# Changing a nanobody's interface with a cupin domain

The target is a ChrR-like cupin domain-containing protein from Streptomycetaceae.

Target sequence: MTDLPKGWDIAHDGELAGTEWIPWGTDGRARAKIAARADGYHVAVVEAEPGYRTDPHIHENTEFFYLIEGRVSNQGHTITAGGLFAAAVGSEHNDFVAETKVKYLSIFKL

Starting nanobody, numbered sequentially along the chain: QVQLVETGGGLVQPGGSLRLSCTASGFTGTPGIMTWYRQAPGKQRELVAVIFSDGSFINYTDSVRGRFTISRDNTKNMVYLQMNSLKPEDTAVYYCNVFRSSSWGQGTQVTVSS

The predicted pose of the binder on its target:
Amino acid sequence: MTDLPKGWDIAHDGELAGTEWIPWGTDGRARAKIAARADGYHVAVVEAEPGYRTDPHIHENTEFFYLIEGRVSNQGHTITAGGLFAAAVGSEHNDFVAETKVKYLSIFKL
Amino acid sequence: QVQLVETGGGLVQPGGSLRLSCTASGFTGTPGIMTWYRQAPGKQRELVAVIFSDGSFINYTDSVRGRFTISRDNTKNMVYLQMNSLKPEDTAVYYCNVFRSSSWGQGTQVTVSS
Repeated sequence: MTDLPKGWDIAHDGELAGTEWIPWGTDGRARAKIAARADGYHVAVVEAEPGYRTDPHIHENTEFFYLIEGRVSNQGHTITAGGLFAAAVGSEHNDFVAETKVKYLSIFKL
Repeated sequence: QVQLVETGGGLVQPGGSLRLSCTASGFTGTPGIMTWYRQAPGKQRELVAVIFSDGSFINYTDSVRGRFTISRDNTKNMVYLQMNSLKPEDTAVYYCNVFRSSSWGQGTQVTVSS
């Protein structure tokens, strides 16, 4: 096991393959691996099937999102691979749908 | 559709203990991330504790750390909150929730008074 510098968390490709999936959302269409953590933030790698959508929620902390593969409809905007968003504290997230099979990062704090 | 039922609240003296239970249903499998929130009269709902299904993460708000313990039984889709050394400021309605779900239960009232 390689020691990490203090305050650092690193997920190499091979380690991510061995990381356990957890369900993401409640409809069975998405799953996530928590790839890294720092300062109360989680970096989740999410895979979702077409038709996955989030329930409406208010962001208690800023969320960053980066689309690795596929297409989503988010808050009235289409995002394709390479696209991203940042949602500030207090913003409402009420219109997110995976339009294809997707893979993305969600960087969030509870 | 997701349903959440909280139980175990009650009236207790300062220093006492209560164990809250939450049954979550209406979904496939087990929820990945479950939380406890509380809401005191006139205040916004606040996060109390969080637990991940794979055991990789448990955390608490500072005011309850060391006194409250969150746990879960994935085979029953239940989450628990053991509350020890209760204080009057813990008085609130307690809710469980599934991360990224808009469904809320009725909550369970916890009242701590002399």

None of these binders was made or tested, and every structure and binding effect is a prediction.

1. F57Y/R100L is predicted to bind about as well as the starting nanobody, which remains the working design. Tyr57 in CDR2 packs against the target's Arg37 and His42, as phenylalanine did. In CDR3, Arg100 lay against target His57 and formed a salt bridge with Glu63, whereas leucine rests on Trp24 and Gly25. The new nonpolar contact may offset the lost charge pair.

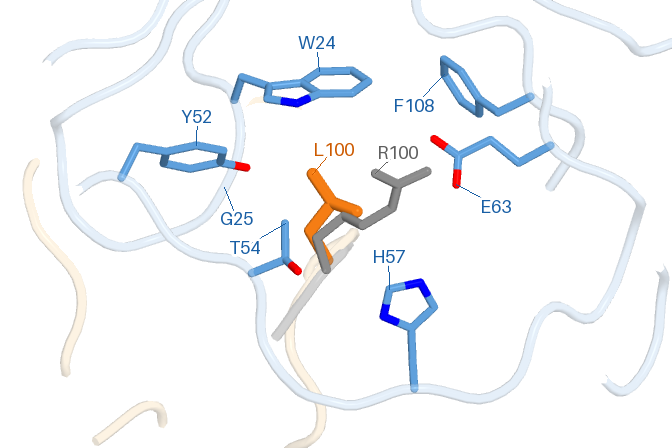
R100L near target Trp24, Gly25, His57 and Glu63, with the old side chain gray, the new one orange and target residues blue. Here and below, any dashes link polar atoms that lie close in one sampled model; the text follows the consensus of the predictions, so the two can differ.

2. With R100M/S102D, predicted affinity falls. Met100 reaches the target's Trp24 and Thr54 but gives up the salt bridge. Ser102, also in CDR3, hydrogen-bonded to target Asp55; aspartate loses those bonds and lies against Pro56. Bringing a carboxylate near an acidic residue may add to the cost.

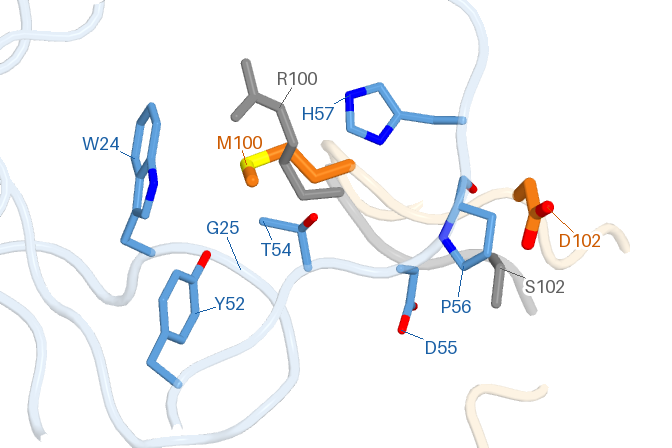
R100M/S102D beside target Trp24, Thr54, Asp55 and Pro56.

3. F27Q/I33L/R100K is computed to be unfavorable. Lys100 preserves the salt bridge to target Glu63, trading contact with His57 for Trp24. In CDR1, Gln27 still meets target Thr26, but Leu33 touches only Phe108, where isoleucine also reached Ile22. Moving the side chain's branch point may loosen the fit on this hydrophobic surface.

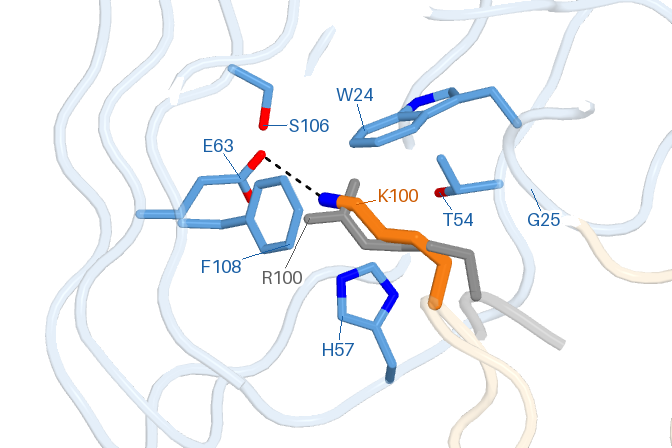
R100K with target Trp24, His57 and Glu63.

4. G32S/F57Y/R100Y scores below the working design. Gly32 in CDR1 only grazed the target's Ile22 and Pro23; serine packs on both and hydrogen-bonds to the Pro23 backbone. Its binder neighbor Ile33, however, shifts from Ile22 to Trp24. Tyr57 keeps the existing contacts, while Tyr100 meets target Trp24 without a salt bridge. The shifted packing or the lost charge pair could outweigh the added bond.

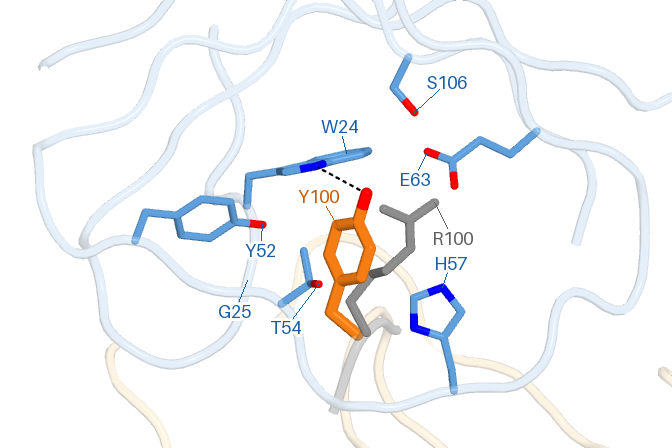
R100Y among target Trp24, Gly25, His57 and Glu63.

5. S53A/S56L, both in CDR2, leaves predicted affinity essentially unchanged and is not kept. Ala53 settles against target Ile22, which serine scarcely reached. Leu56 loses serine's hydrogen bond to target Arg37 and finds no lasting partner. Either the effects cancel or both are small.

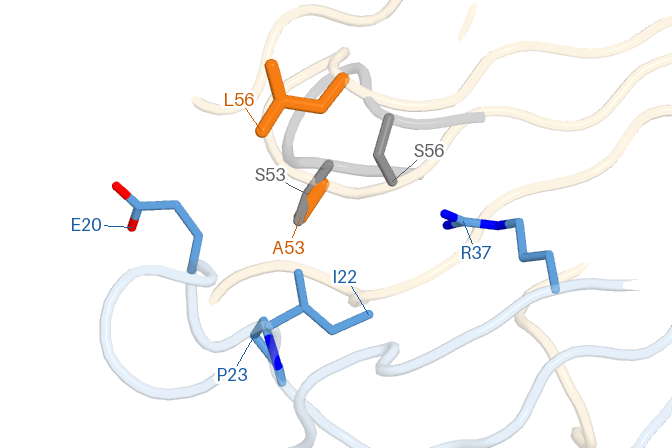
S53A/S56L near target Ile22, Pro23 and Arg37.

6. The CDR3 variant F99Q/R100A/S101R scores level with the working design, which stays in place. Phe99 covered the target's Trp24, Phe108 and Leu110, but glutamine retains only Trp24. Ala100 makes little contact, while Arg101, replacing a lightly engaged serine, takes over the packing on target His57 and the salt bridge to Glu63. This handover, along with new target contacts from binder Thr28 and Tyr37, may compensate for the missing ring.

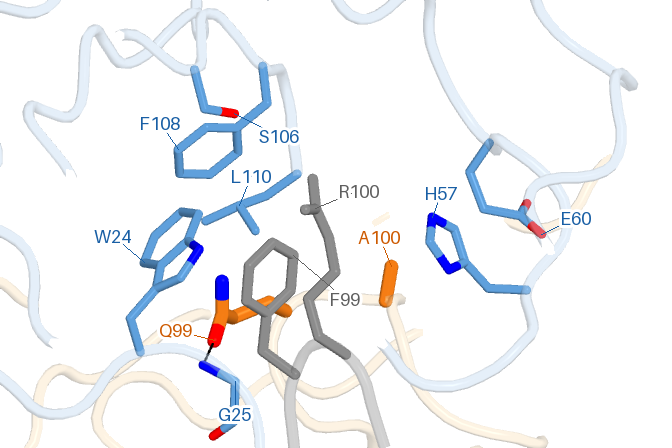
F99Q/R100A with target Trp24, His57, Phe108 and Leu110.

7. F27M/F57Y is predicted to bind better and becomes the working design. Both side chains keep their target partners: Thr26 for Met27, and Arg37 and His42 for Tyr57. Binder Thr28 gains a backbone-to-backbone hydrogen bond with target Thr26 and packs on Asp27, although binder Ser56 and Val98 lose contacts. Methionine's flexibility may help CDR1 settle against this target loop, but neither change was tried alone.

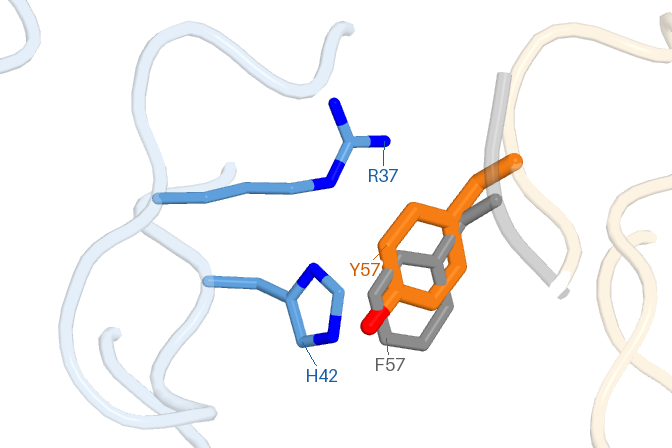
F57Y against target Arg37 and His42.

8. Predicted affinity falls with T30V/V50I/D54V. Position 30 in CDR1 still only brushes target Pro23, and Ile50 in CDR2 meets target Leu110 as valine did. Val54, also in CDR2, removes a negative charge close to target Glu20 and packs on Glu20 and Ile22. That might be expected to help, so the contacts do not explain the decline.

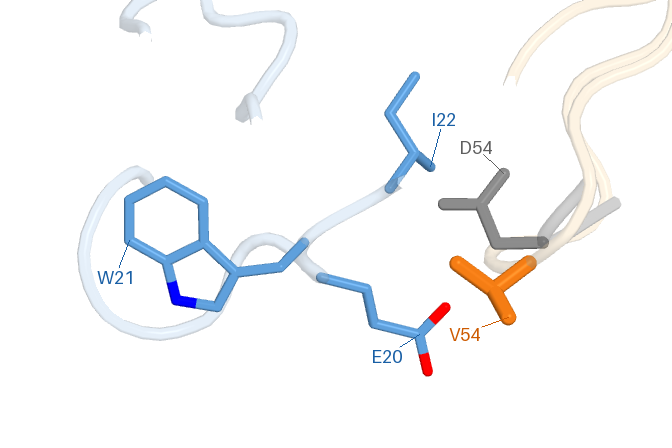
D54V beside target Glu20, Trp21 and Ile22.

9. V50L/S56M/R100M is predicted to bind worse. Leu50 stays on target Leu110, and Met56 has no stable contact where serine grazed Arg37. Met100 exchanges the target's His57 and Glu63 for Trp24, Gly25 and Thr54, while binder Ile33 slips off Ile22. Both larger residues tried at position 50 accompany declines, hinting that valine already fills the space.

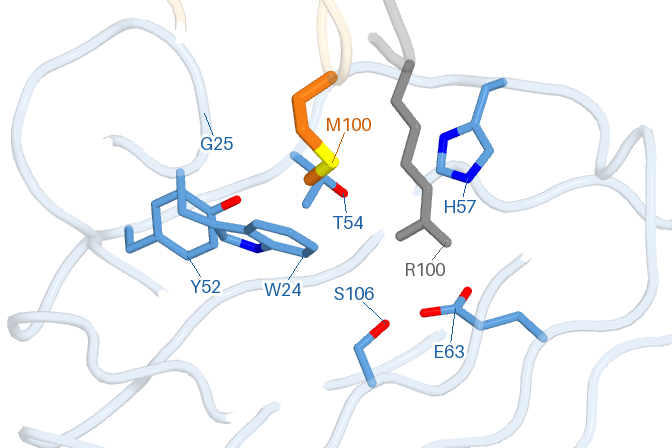
R100M near target Trp24, Gly25, Thr54 and Glu63.

10. T30L/G32W/R100N scores far below the working design. Leu30, like threonine, hardly reaches target Pro23. Asn100 loses the salt bridge without gaining firm packing. Trp32 presses against the target's Pro23 and Trp24, and neighboring binder contacts rearrange: Ile33 leaves Ile22 and gains Leu110, which Leu47 releases. An indole in place of glycine may push the surfaces out of register.

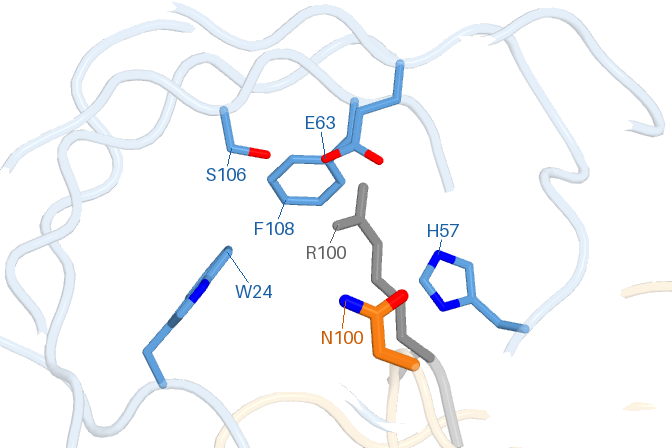
R100N with target Trp24, His57 and Glu63.

11. T28N/D54S/S102G is computed to be favorable and is carried forward. Asn28 in CDR1 retains threonine's contacts with the target loop from Thr26 to Gly28 and adds a hydrogen bond to the Asp27 backbone. Ser54 replaces the like-charge approach to target Glu20 with a hydrogen bond, which valine could not offer. Gly102 gives up serine's backbone bond to target Pro56, while binder Ile33, Thr35 and Tyr37 close in on Leu110. Better polar pairing and fuller packing probably share the credit.

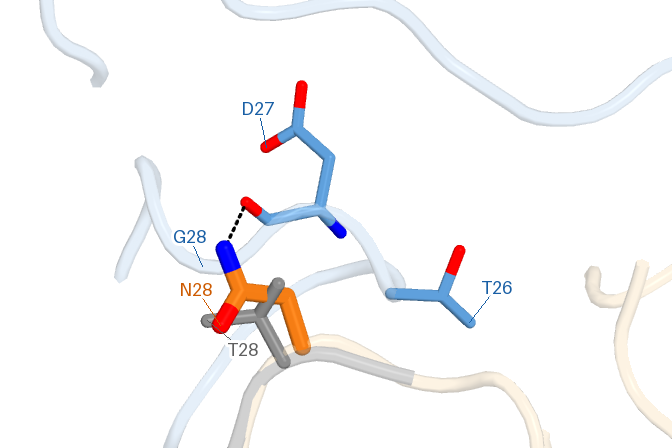
T28N at target Thr26, Asp27 and Gly28.

12. V98I/G102F, both in CDR3, lowers predicted affinity. Ile98 has no more hold on target Thr26 than valine had. Unlike glycine, Phe102 packs firmly on the target's Pro56 and His57, and it restores the backbone bond to Pro56. Binder Arg100 loses its packing against target Glu63, so the ring may disturb the loop, but the contacts give no clear explanation.

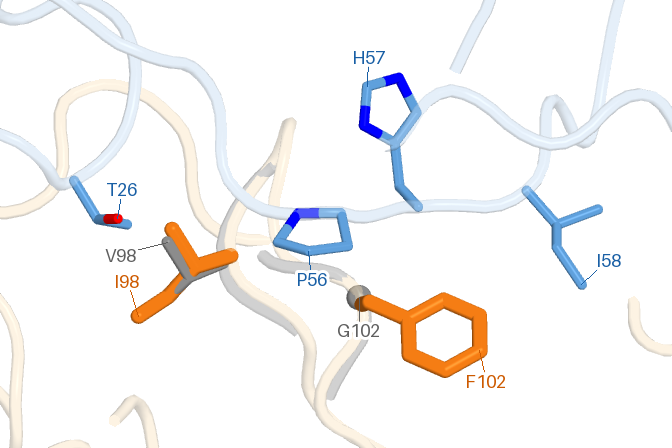
V98I/G102F near target Thr26, Pro56 and His57.

13. G55L/F99Y/R100L scores above the working design and replaces it. Position 55 in CDR2 has no persistent target contact before or after, and Tyr99 preserves the aromatic packing on the target's Trp24, Phe108 and Leu110. Leu100 surrenders the Glu63 salt bridge but keeps His57 and adds Trp24 and Gly25. In variant 1, which scored level, leucine did not keep His57. Spanning both aromatic residues may matter, though the three changes cannot be separated.

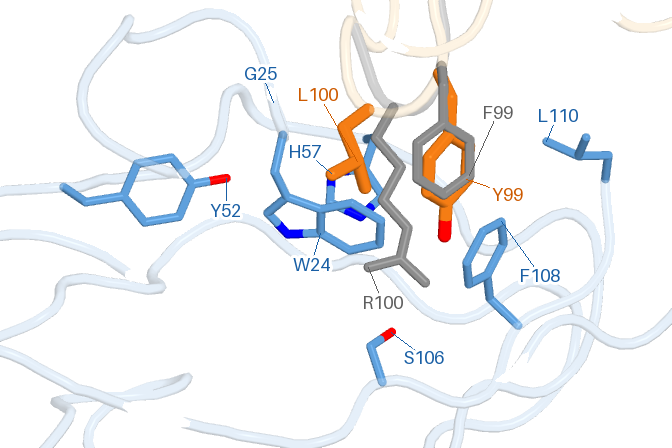
F99Y/R100L against target Trp24, Gly25, His57, Phe108 and Leu110.

14. I33L/F52E/Y99M is predicted to bind worse. Leu33 and Met99 both lose contact with target Leu110. In CDR2, Phe52 packed on the target's Ile22 and Ile34; glutamate keeps only Ile22 and forms a salt bridge with Arg37. The charge pair apparently cannot make up for thinner hydrophobic packing.

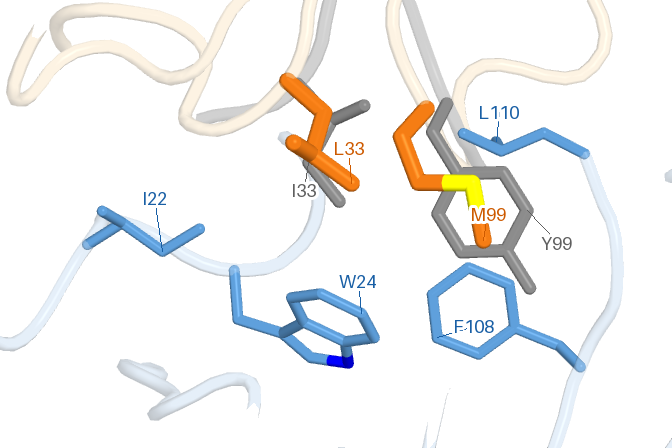
I33L/Y99M with target Ile22, Trp24, Phe108 and Leu110.

15. Predicted affinity falls sharply with G32I/S53Y. Ile32 packs on the target's Ile22 and Pro23, which glycine only skimmed, while Tyr53 loses even serine's light contact with them. Binder Ile33 and Phe52 both leave Ile22, and Leu55 moves onto it. The added bulk seems to displace side chains that already fitted well.

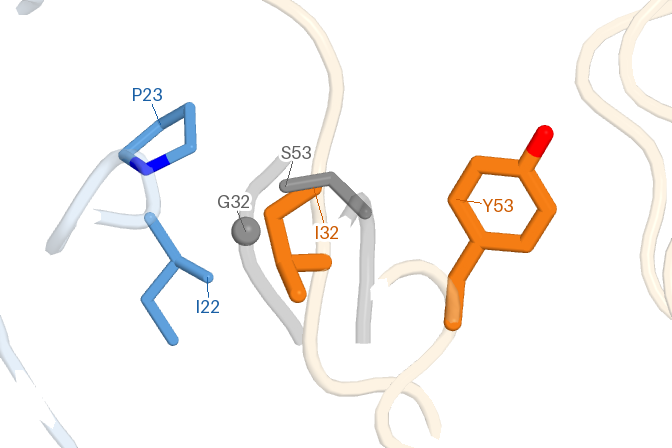
G32I/S53Y beside target Ile22 and Pro23.

16. G32W/S101R is computed to be strongly unfavorable, and the nanobody adopts a different pose. Trp32 lies along the target's Trp24, Gly25 and Thr26, away from glycine's place by Ile22 and Pro23. Arg101 finds no steady partner where serine made glancing contacts. Since arginine was accommodated there in variant 6, and every replacement of Gly32 has accompanied a decline, tryptophan is the likelier cause.

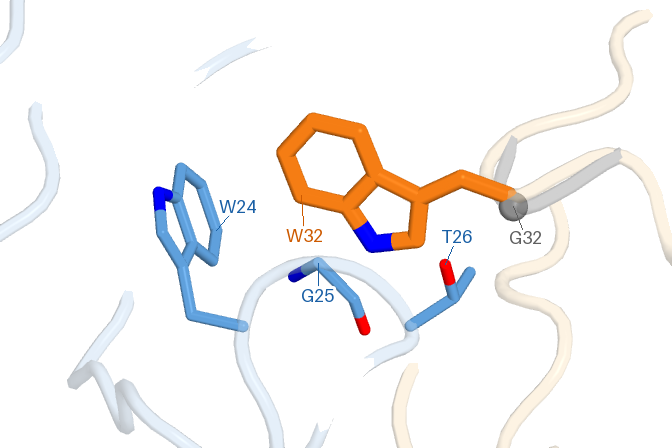
G32W with target Trp24, Gly25 and Thr26, the old binder laid onto the new pose.

17. S53R/Y99G is predicted to bind far worse. Arg53 packs on target Pro23, which serine only brushed, but Gly99 abandons Trp24, Phe108 and Leu110 altogether. Binder Leu100 shifts from target Gly25 toward Phe108. The space left by the ring is a plausible cause, although a large residue at position 53 may also contribute.

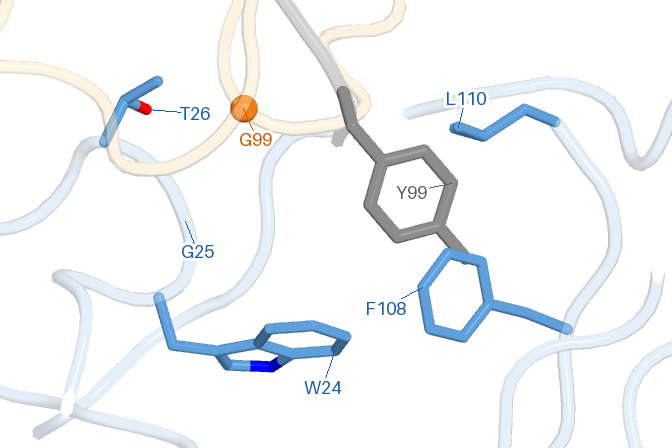
Y99G near target Trp24, Phe108 and Leu110.

The best design is variant 13, which carries F27M/T28N/D54S/G55L/F57Y/F99Y/R100L/S102G. It scores far above the starting nanobody, and its interface is predicted with confidence.

Final sequence: QVQLVETGGGLVQPGGSLRLSCTASGMNGTPGIMTWYRQAPGKQRELVAVIFSSLSYINYTDSVRGRFTISRDNTKNMVYLQMNSLKPEDTAVYYCNVYLSGSWGQGTQVTVSS

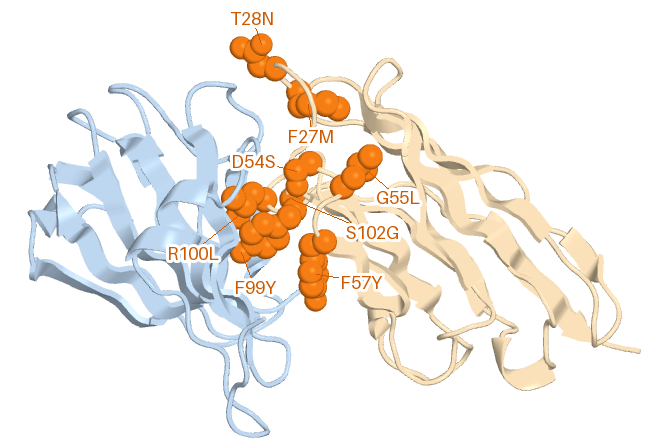
The final complex, with the target pale blue, the binder pale orange and side chains that differ from the start as orange spheres.

## What the predictions favor

The predictions favor close hydrophobic packing across the target's Ile22, Trp24, Phe108 and Leu110. The binder supplies it with isoleucine at 33, phenylalanine at 52 and an aromatic ring at 99, while Thr35, Tyr37, Leu47 and Val50 gather around Leu110. At binder position 100, leucine spanning target Trp24 and His57 is a workable alternative to arginine's salt bridge with Glu63.

Around this center, the preferred arrangement places binder Met27 on target Thr26, with Asn28 hydrogen-bonding to that loop's backbone. A small, neutral, polar residue at binder position 54 suits target Glu20. Binder Tyr57 lies against target Arg37 and His42, and framework Arg45 pairs with target Glu60.

Most changes were assessed in groups, so the cautions are inferences. The clearest is to keep glycine at binder position 32. The predictions also discourage bulk at 53, enlarging Val50, leucine at 33, removing the side chain at 99, aspartate or phenylalanine at 102, and a negative charge facing target Glu20.